Engineer: The surface this binder covers is mostly helical, with aromatic and aliphatic side chains among charged ones. It belongs to a bacterial DUF4911 domain-containing protein.

The target sequence is: MRAHCRYYRVDRRQIAFLRFILEAYDGLAMVETLDPQRGTVAVHIARGCLEDVGGILTDLRKTIHMEPSKAIDIGKLQVT

The starting design, a 67-residue minibinder, is: QKYPGLKAKRVTRMAMRFLNAAKNGRKLGDIDYDPKETLRLFVIVLSSFDDPNAKAAVAEIEEFLAQ

This is the structural model for those sequences.
């Protein structure tokens, strides 16, 4: 069964709250902190849970600062 | 309920861990967070539950925040 992965940039001081809320759902999702200084995280979502976790994340974005992102865009260098 | 499937008992337990750490002037683990801001975020989630233990936790957190 394939898992899903979504990337976010989160206010680094709110990562702890995000982790504890998502992991409180027992096996629906878990959070990997990719870069604690930049606030980049990967949310790993169990197969069959994408809709439920997506709704939770949509609701959490009303409360904390988190923006959808892609891992490649997080580290992308800007060329002028 | 705004957070369907979220277990009130588990969130209450976590919020009380954050509260107890804050009361002792400590943070949980080596995590960068603002203790009072984090407790305010927990109040928002806990207030969404129709659960007596969650409501009691909100009252304790708000008492701490008010001092």
């Amino acid at each position: 069964m394939r898992a899903h992965c979504r990337y976010y940039r989160v206010d680094r001081r709110q990562i702890a709250f995000l982790r504890f809320i998502l992991e409180a759902y027992d096996g629906l999702a878990m959070v990997e902190t990719l870069d604690p200084q930049r606030g980049t995280v990967a949310v790993h979502i169990a197969r069959g849970c994408l809709e439920d976790v997506g709704g939770i994340l949509t609701d959490l974005r009303k409360t904390i600062h988190m923006e959808p992102s892609k891992a490649i865009d997080i580290g992308k260098l800007q060329v002028t | 309920q705004k957070y369907p499937g979220l277990k009130a008992k588990r969130v209450t337990r976590m919020a009380m861990r954050f509260l107890n750490a804050a009361k002792n002037g400590r943070k949980l683990g080596d995590i960068d967070y603002d203790p009072k801001e984090t407790l305010r975020l927990f109040v928002i989630v806990l207030s969404s539950f129709d659960d007596p233990n969650a409501k009691a936790a909100v009252a304790e957190i708000e008492e701490f925040l008010a001092q």

How do they meet?

Analyst: The binder's opening loop lies against target Tyr25, Asp59 and Leu60. Its first helix covers target Phe20 and Ala24, a connecting loop reaches Ala16, and its second helix meets Phe17, Ile21 and Thr63. All the structures and outcomes here are computed, and none is measured.

Engineer: Is the first step, E37I, a gain, a loss or a wash?

Analyst: A large predicted gain, so it is carried forward. In the binder's second helix, Glu37 only grazes target Gln14, whereas Ile37 rests against target Arg13. A nonpolar side chain may suit that arginine's hydrocarbon stem. The pose also shifts, adding backbone hydrogen bonds from the opening loop to target Asp59 and Lys62 and losing a salt bridge to Arg12, so the benefit may not be purely local.

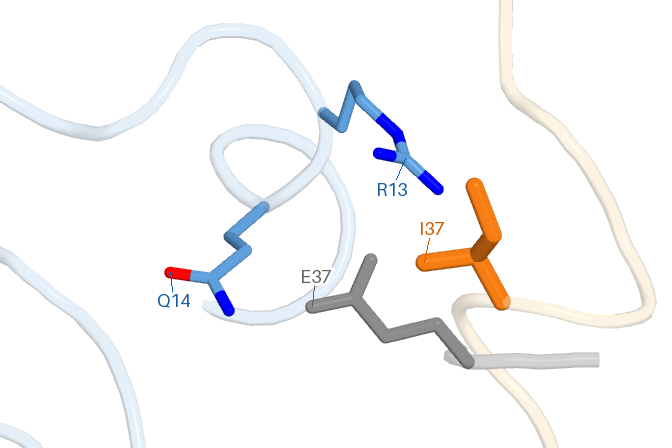
E37I beside target Arg13 and Gln14, with the old side chain gray, the new one orange and target residues blue. The close-ups each come from a single predicted structure, whose polar contacts are dashed; the text counts only contacts that most of the models share.

Engineer: Does K2I sacrifice binding strength?

Analyst: Yes, predicted strength falls sharply. Binder Lys2, in the opening loop, makes a backbone hydrogen bond to target Lys62, while isoleucine merely brushes target Asp59. The pose shifts and the loop trades contacts, suggesting that a side chain can matter through how it positions the backbone.

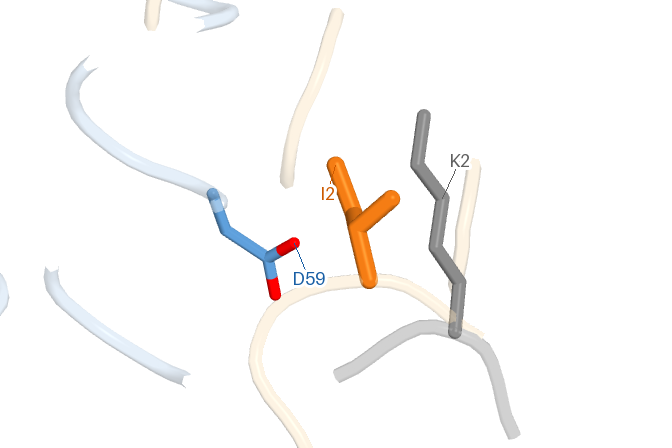
K2I near target Asp59, with the old binder laid onto the new pose.

Engineer: Can you tell me whether Y33W improves affinity?

Analyst: No, predicted affinity drops steeply. Tyr33, in the binder's connecting loop, lies against target Ala16 and Phe20. With tryptophan, the binder cannot be placed reliably. The larger ring may not fit, but there are no dependable contacts to confirm that.

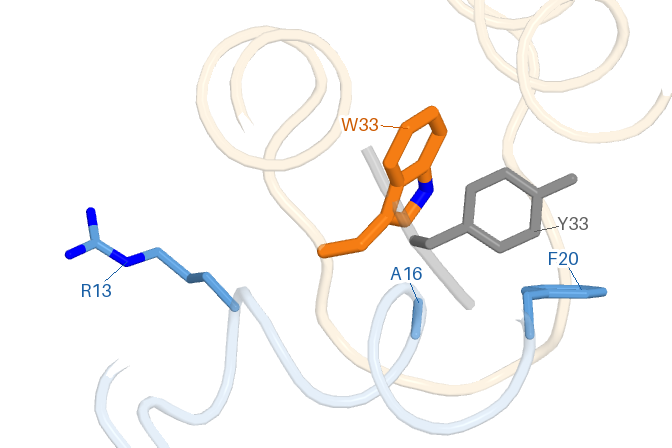
Y33W with target Arg13, Ala16 and Phe20.

Engineer: What does M14F do to the strength of the complex?

Analyst: It is predicted to weaken it. From the binder's first helix, both side chains touch target Phe20, Glu23 and Ala24, so the contacts don't explain the loss. Flexible methionine perhaps follows this surface better than a rigid ring.

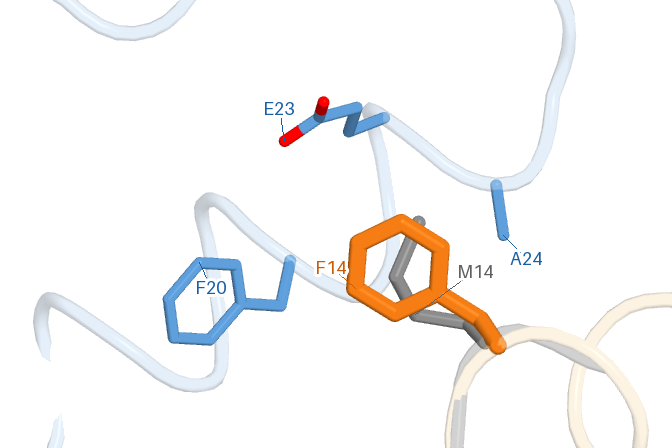
M14F with target Phe20, Glu23 and Ala24.

Engineer: How would you tag K7E: better, worse or tie?

Analyst: Far worse, as modelled. Binder Lys7, in the opening loop, leans on target Tyr25 and hydrogen-bonds to it through the backbone. Glutamate holds no lasting contact, and the loop also loses contacts with target Asp59 and Lys62. A negative charge may be unwelcome near the target's acidic residues.

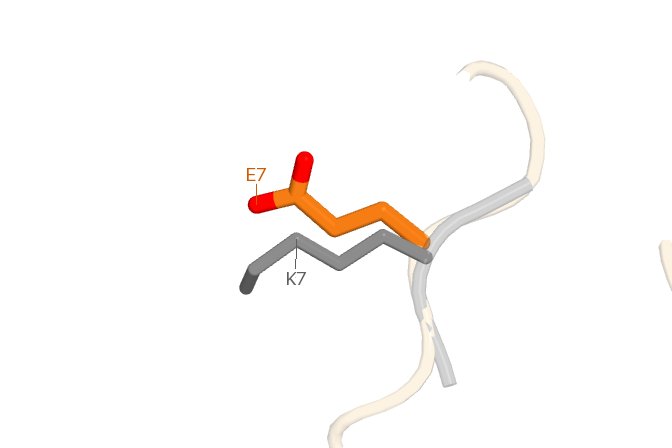
K7E, with the old binder laid onto the new pose and no target residue close enough to draw.

Engineer: A quick check on F18L: gain, loss or wash?

Analyst: A predicted gain, and it joins E37I in the best design so far. Leucine, in the binder's first helix, touches target Phe20 as phenylalanine does. Binder Phe42 now reaches that ring too, while binder Val45 leaves target Phe17. Less bulk may let the neighbors settle around target Phe20.

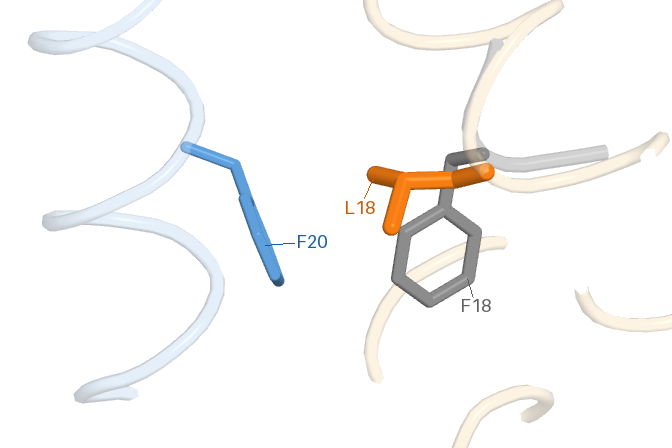
F18L with target Phe20.

Engineer: Does K7W cost that design any binding strength?

Analyst: Yes, it is expected to bind less well. Tryptophan keeps both the packing and the backbone hydrogen bond with target Tyr25, so the contacts offer no explanation. Taken with K7E, it hints that lysine's charge or flexibility is useful here.

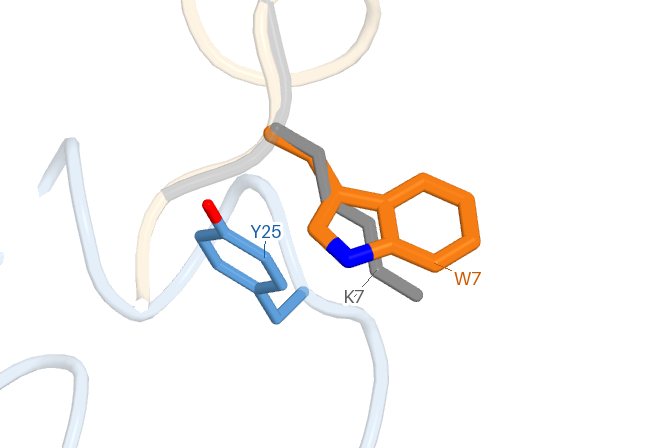
K7W with target Tyr25.

Engineer: Does R10P improve affinity?

Analyst: No, predicted affinity is steady. Arg10, in the binder's first helix, forms a salt bridge with target Asp26 and a hydrogen bond to the backbone of target Ala24. Proline gives up both but still sits against target Ala24 and Tyr25. Those polar links may add little, as often happens when water competes for them.

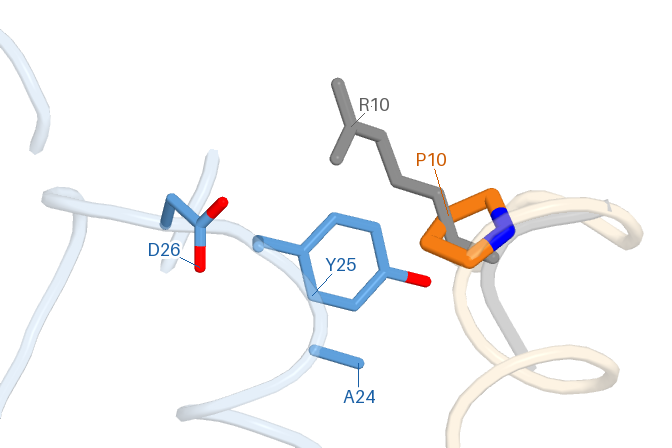
R10P with target Ala24, Tyr25 and Asp26.

Engineer: How does I37Y affect the strength of the complex?

Analyst: Nothing notable is predicted. Tyrosine keeps isoleucine's contact with target Arg13 and adds packing and a hydrogen bond with target Gln14. The extra contacts bring no evident benefit, so isoleucine stays.

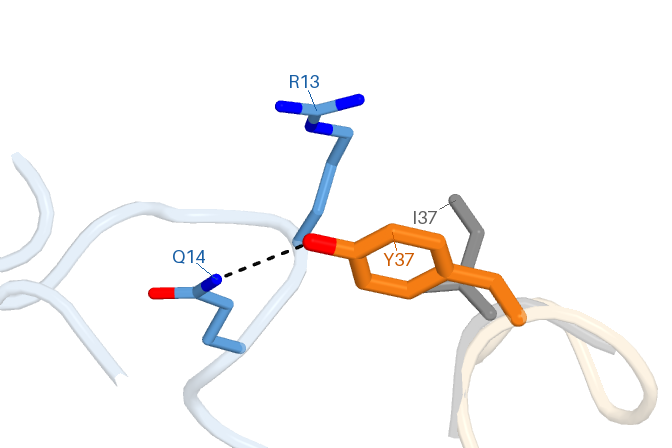
I37Y with target Arg13 and Gln14.

Engineer: Is I37L better, worse or a tie?

Analyst: A computed tie. Leucine meets target Arg13 as isoleucine does. Since tyrosine also serves and glutamate fares much worse, this binder position seems to favor an uncharged side chain with some nonpolar surface, with latitude in shape.

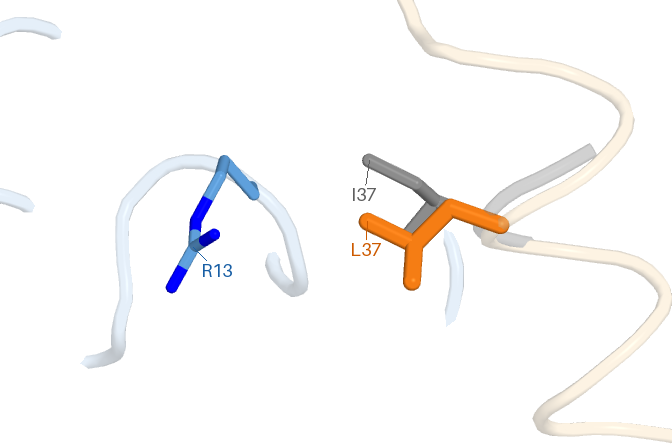
I37L with target Arg13.

Engineer: Gain, loss or wash for M16K?

Analyst: A wash in the prediction. Neither methionine nor lysine at this spot in the binder's first helix keeps in contact with the target, which probably explains why the added charge is tolerated.

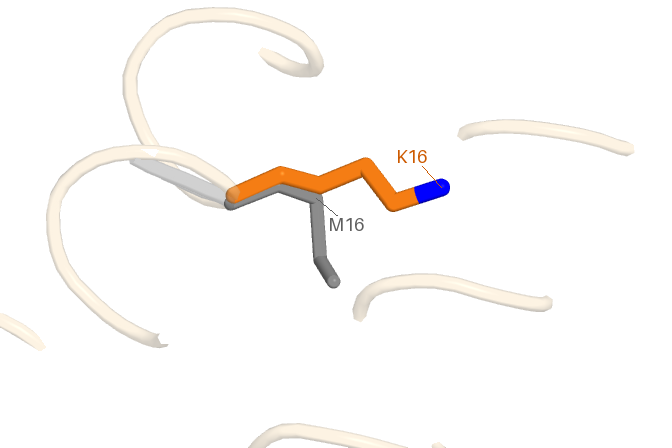
M16K, with no target residue near enough to draw.

Engineer: Does P4Y give up binding strength?

Analyst: Yes, modelled strength declines. Pro4, in the binder's opening loop, skims target Asp59 and Lys62, while tyrosine skims Glu51 and Gly55 instead. Binder Lys2 loses its hydrogen bond, and binder Leu6 trades target Ile56 for Ile21 and Leu60. Proline's stiffness may help hold the loop in shape.

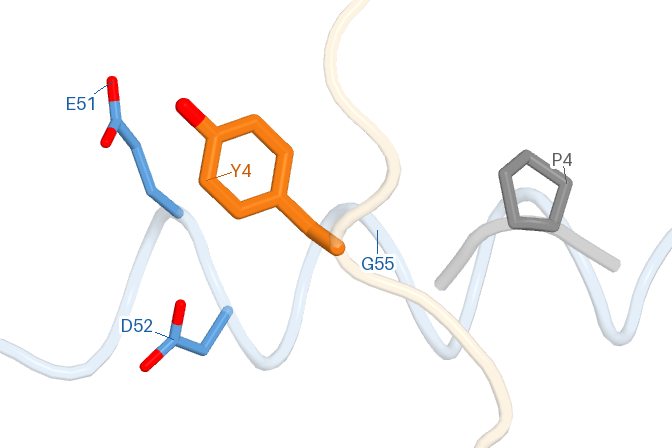
P4Y with target Glu51, Asp52 and Gly55, the old binder laid onto the new pose.

Engineer: Is affinity any higher with Y3K?

Analyst: No, it is predicted to be far lower. Binder Tyr3, in the same loop, lies against target Asp59 and Lys62 and hydrogen-bonds to Thr63. Lysine finds no stable partner, and binder Lys2 again loses its hydrogen bond. The tyrosine appears to anchor the loop.

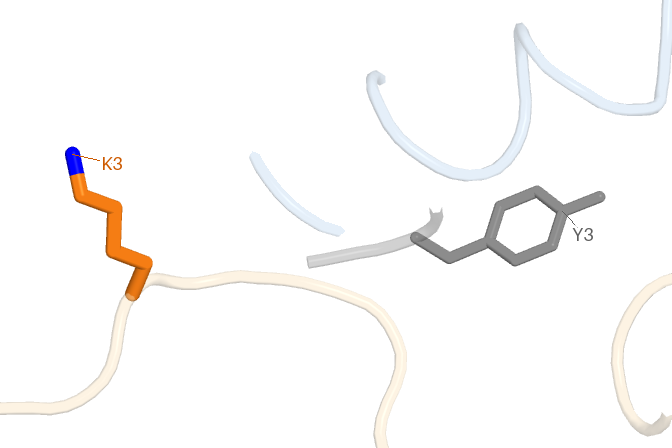
Y3K, with the old binder laid onto the new pose and no target residue within drawing range.

Engineer: What does I44V do to the complex?

Analyst: Nothing notable to its predicted strength. In the binder's second helix, both residues touch target Thr63, so isoleucine's extra carbon seems dispensable.

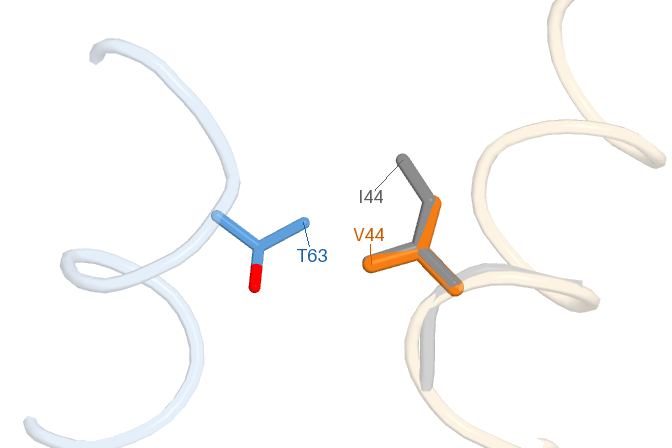
I44V with target Thr63.

Engineer: Tag the L18G variant: better, worse or tie.

Analyst: A modelled tie, so leucine stays. Glycine scarcely reaches target Phe20, and binder Tyr33 loses that ring too, while the connecting loop gains contacts with target Arg12, Ala16 and Pro36. Those may compensate. The tie also suggests that F18L helps more by removing phenylalanine than by supplying leucine.

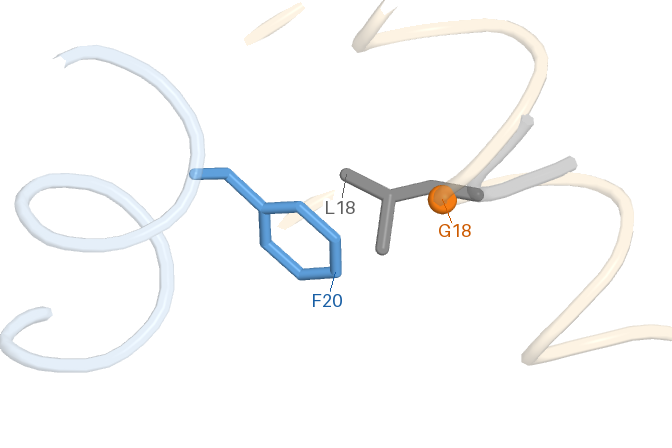
L18G with target Phe20.

Engineer: Does Y3R come out as a gain, a loss or a wash?

Analyst: A predicted loss, though milder than with lysine. Arginine keeps the hydrogen bond to target Thr63 and the packing against Asp59, adding a salt bridge and a hydrogen bond to that aspartate. However, it lacks tyrosine's contact with target Lys62, and binder Leu6 loses its backbone hydrogen bond to target Asp59. A neutral ring may sit beside the target's lysine more comfortably than another positive charge.

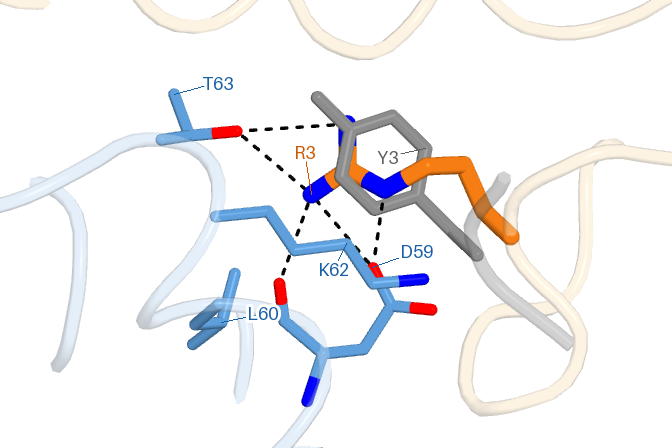
Y3R with target Asp59, Leu60, Lys62 and Thr63.

Engineer: Is binding strength sacrificed with T38F?

Analyst: Yes, the computed loss is large. Thr38, in the binder's second helix, touches target Phe17. Phenylalanine reaches target Ala16 and Phe20 as well, but binder Leu41 loses target Gln14 and Ile64, and binder Val11 loses target Ile21. The ring may act as a wedge, lifting other residues away.

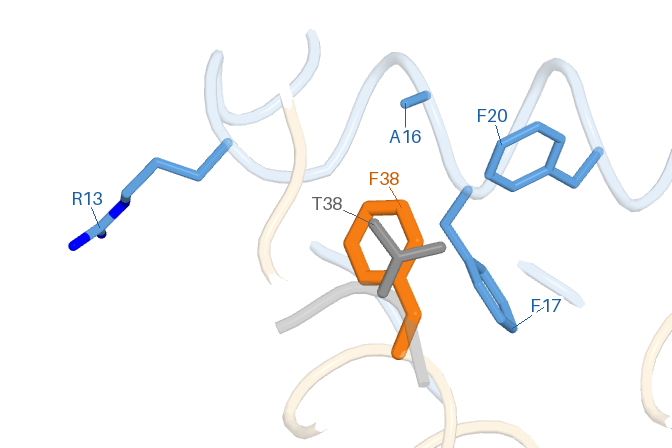
T38F with target Arg13, Ala16, Phe17 and Phe20.

Engineer: Tell me whether R10K improves affinity.

Analyst: No, expected affinity holds level. Like proline, lysine stays against target Ala24 and Tyr25 without arginine's salt bridge or hydrogen bond, which supports the idea that those links are optional.

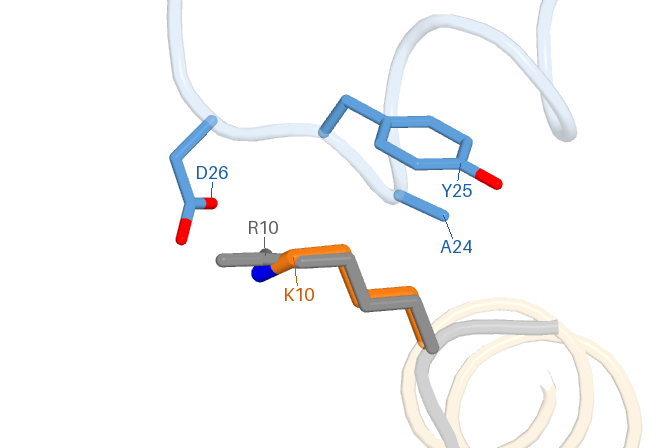
R10K with target Ala24, Tyr25 and Asp26.

Engineer: What happens to the strength of the complex with I31V?

Analyst: Little change is predicted. Ile31, in the binder's connecting loop, touches target Phe20, while valine touches target Arg19. One modest contact may simply replace another.

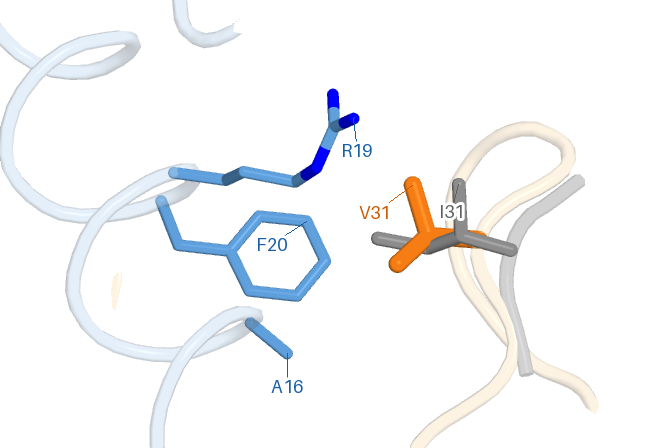
I31V with target Ala16, Arg19 and Phe20.

Engineer: Which design is best overall?

Analyst: The one carrying the mutations E37I and F18L. It ranks far above the start, and its interface is predicted with confidence.

Its sequence is: QKYPGLKAKRVTRMAMRLLNAAKNGRKLGDIDYDPKITLRLFVIVLSSFDDPNAKAAVAEIEEFLAQ

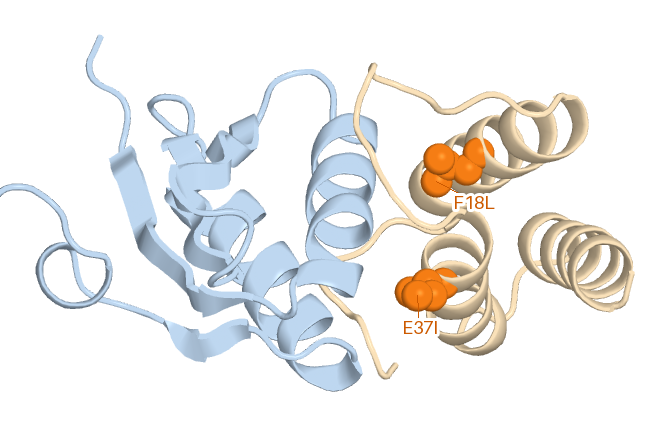
The whole final complex, with the target pale blue, the binder pale orange and the E37I and F18L side chains as orange spheres.

Engineer: So what does this target want from a binder?

Analyst: The predictions favor nonpolar cover, without excess bulk, over target Phe17, Phe20 and Ile21. Binder Met14, Tyr33 and Thr38 each do better there than the larger aromatic replacement, and leucine or even glycine is preferable to phenylalanine at position 18. Binder Val11, Leu41 and Phe42 also cover this patch, though no step varies them. Binder position 37 does best with isoleucine, leucine or tyrosine against target Arg13.

The predictions also favor keeping the binder's opening loop intact, with Lys2, Tyr3, Pro4 and Lys7 apparently holding it along target Tyr25, Asp59, Lys62 and Thr63. Binder positions 10, 16, 31 and 44 tolerate the substitutions tried. The things to avoid in the binder are glutamate at 7 or 37, a positive charge in place of Tyr3, and bigger rings around target Phe20, even when they add contacts.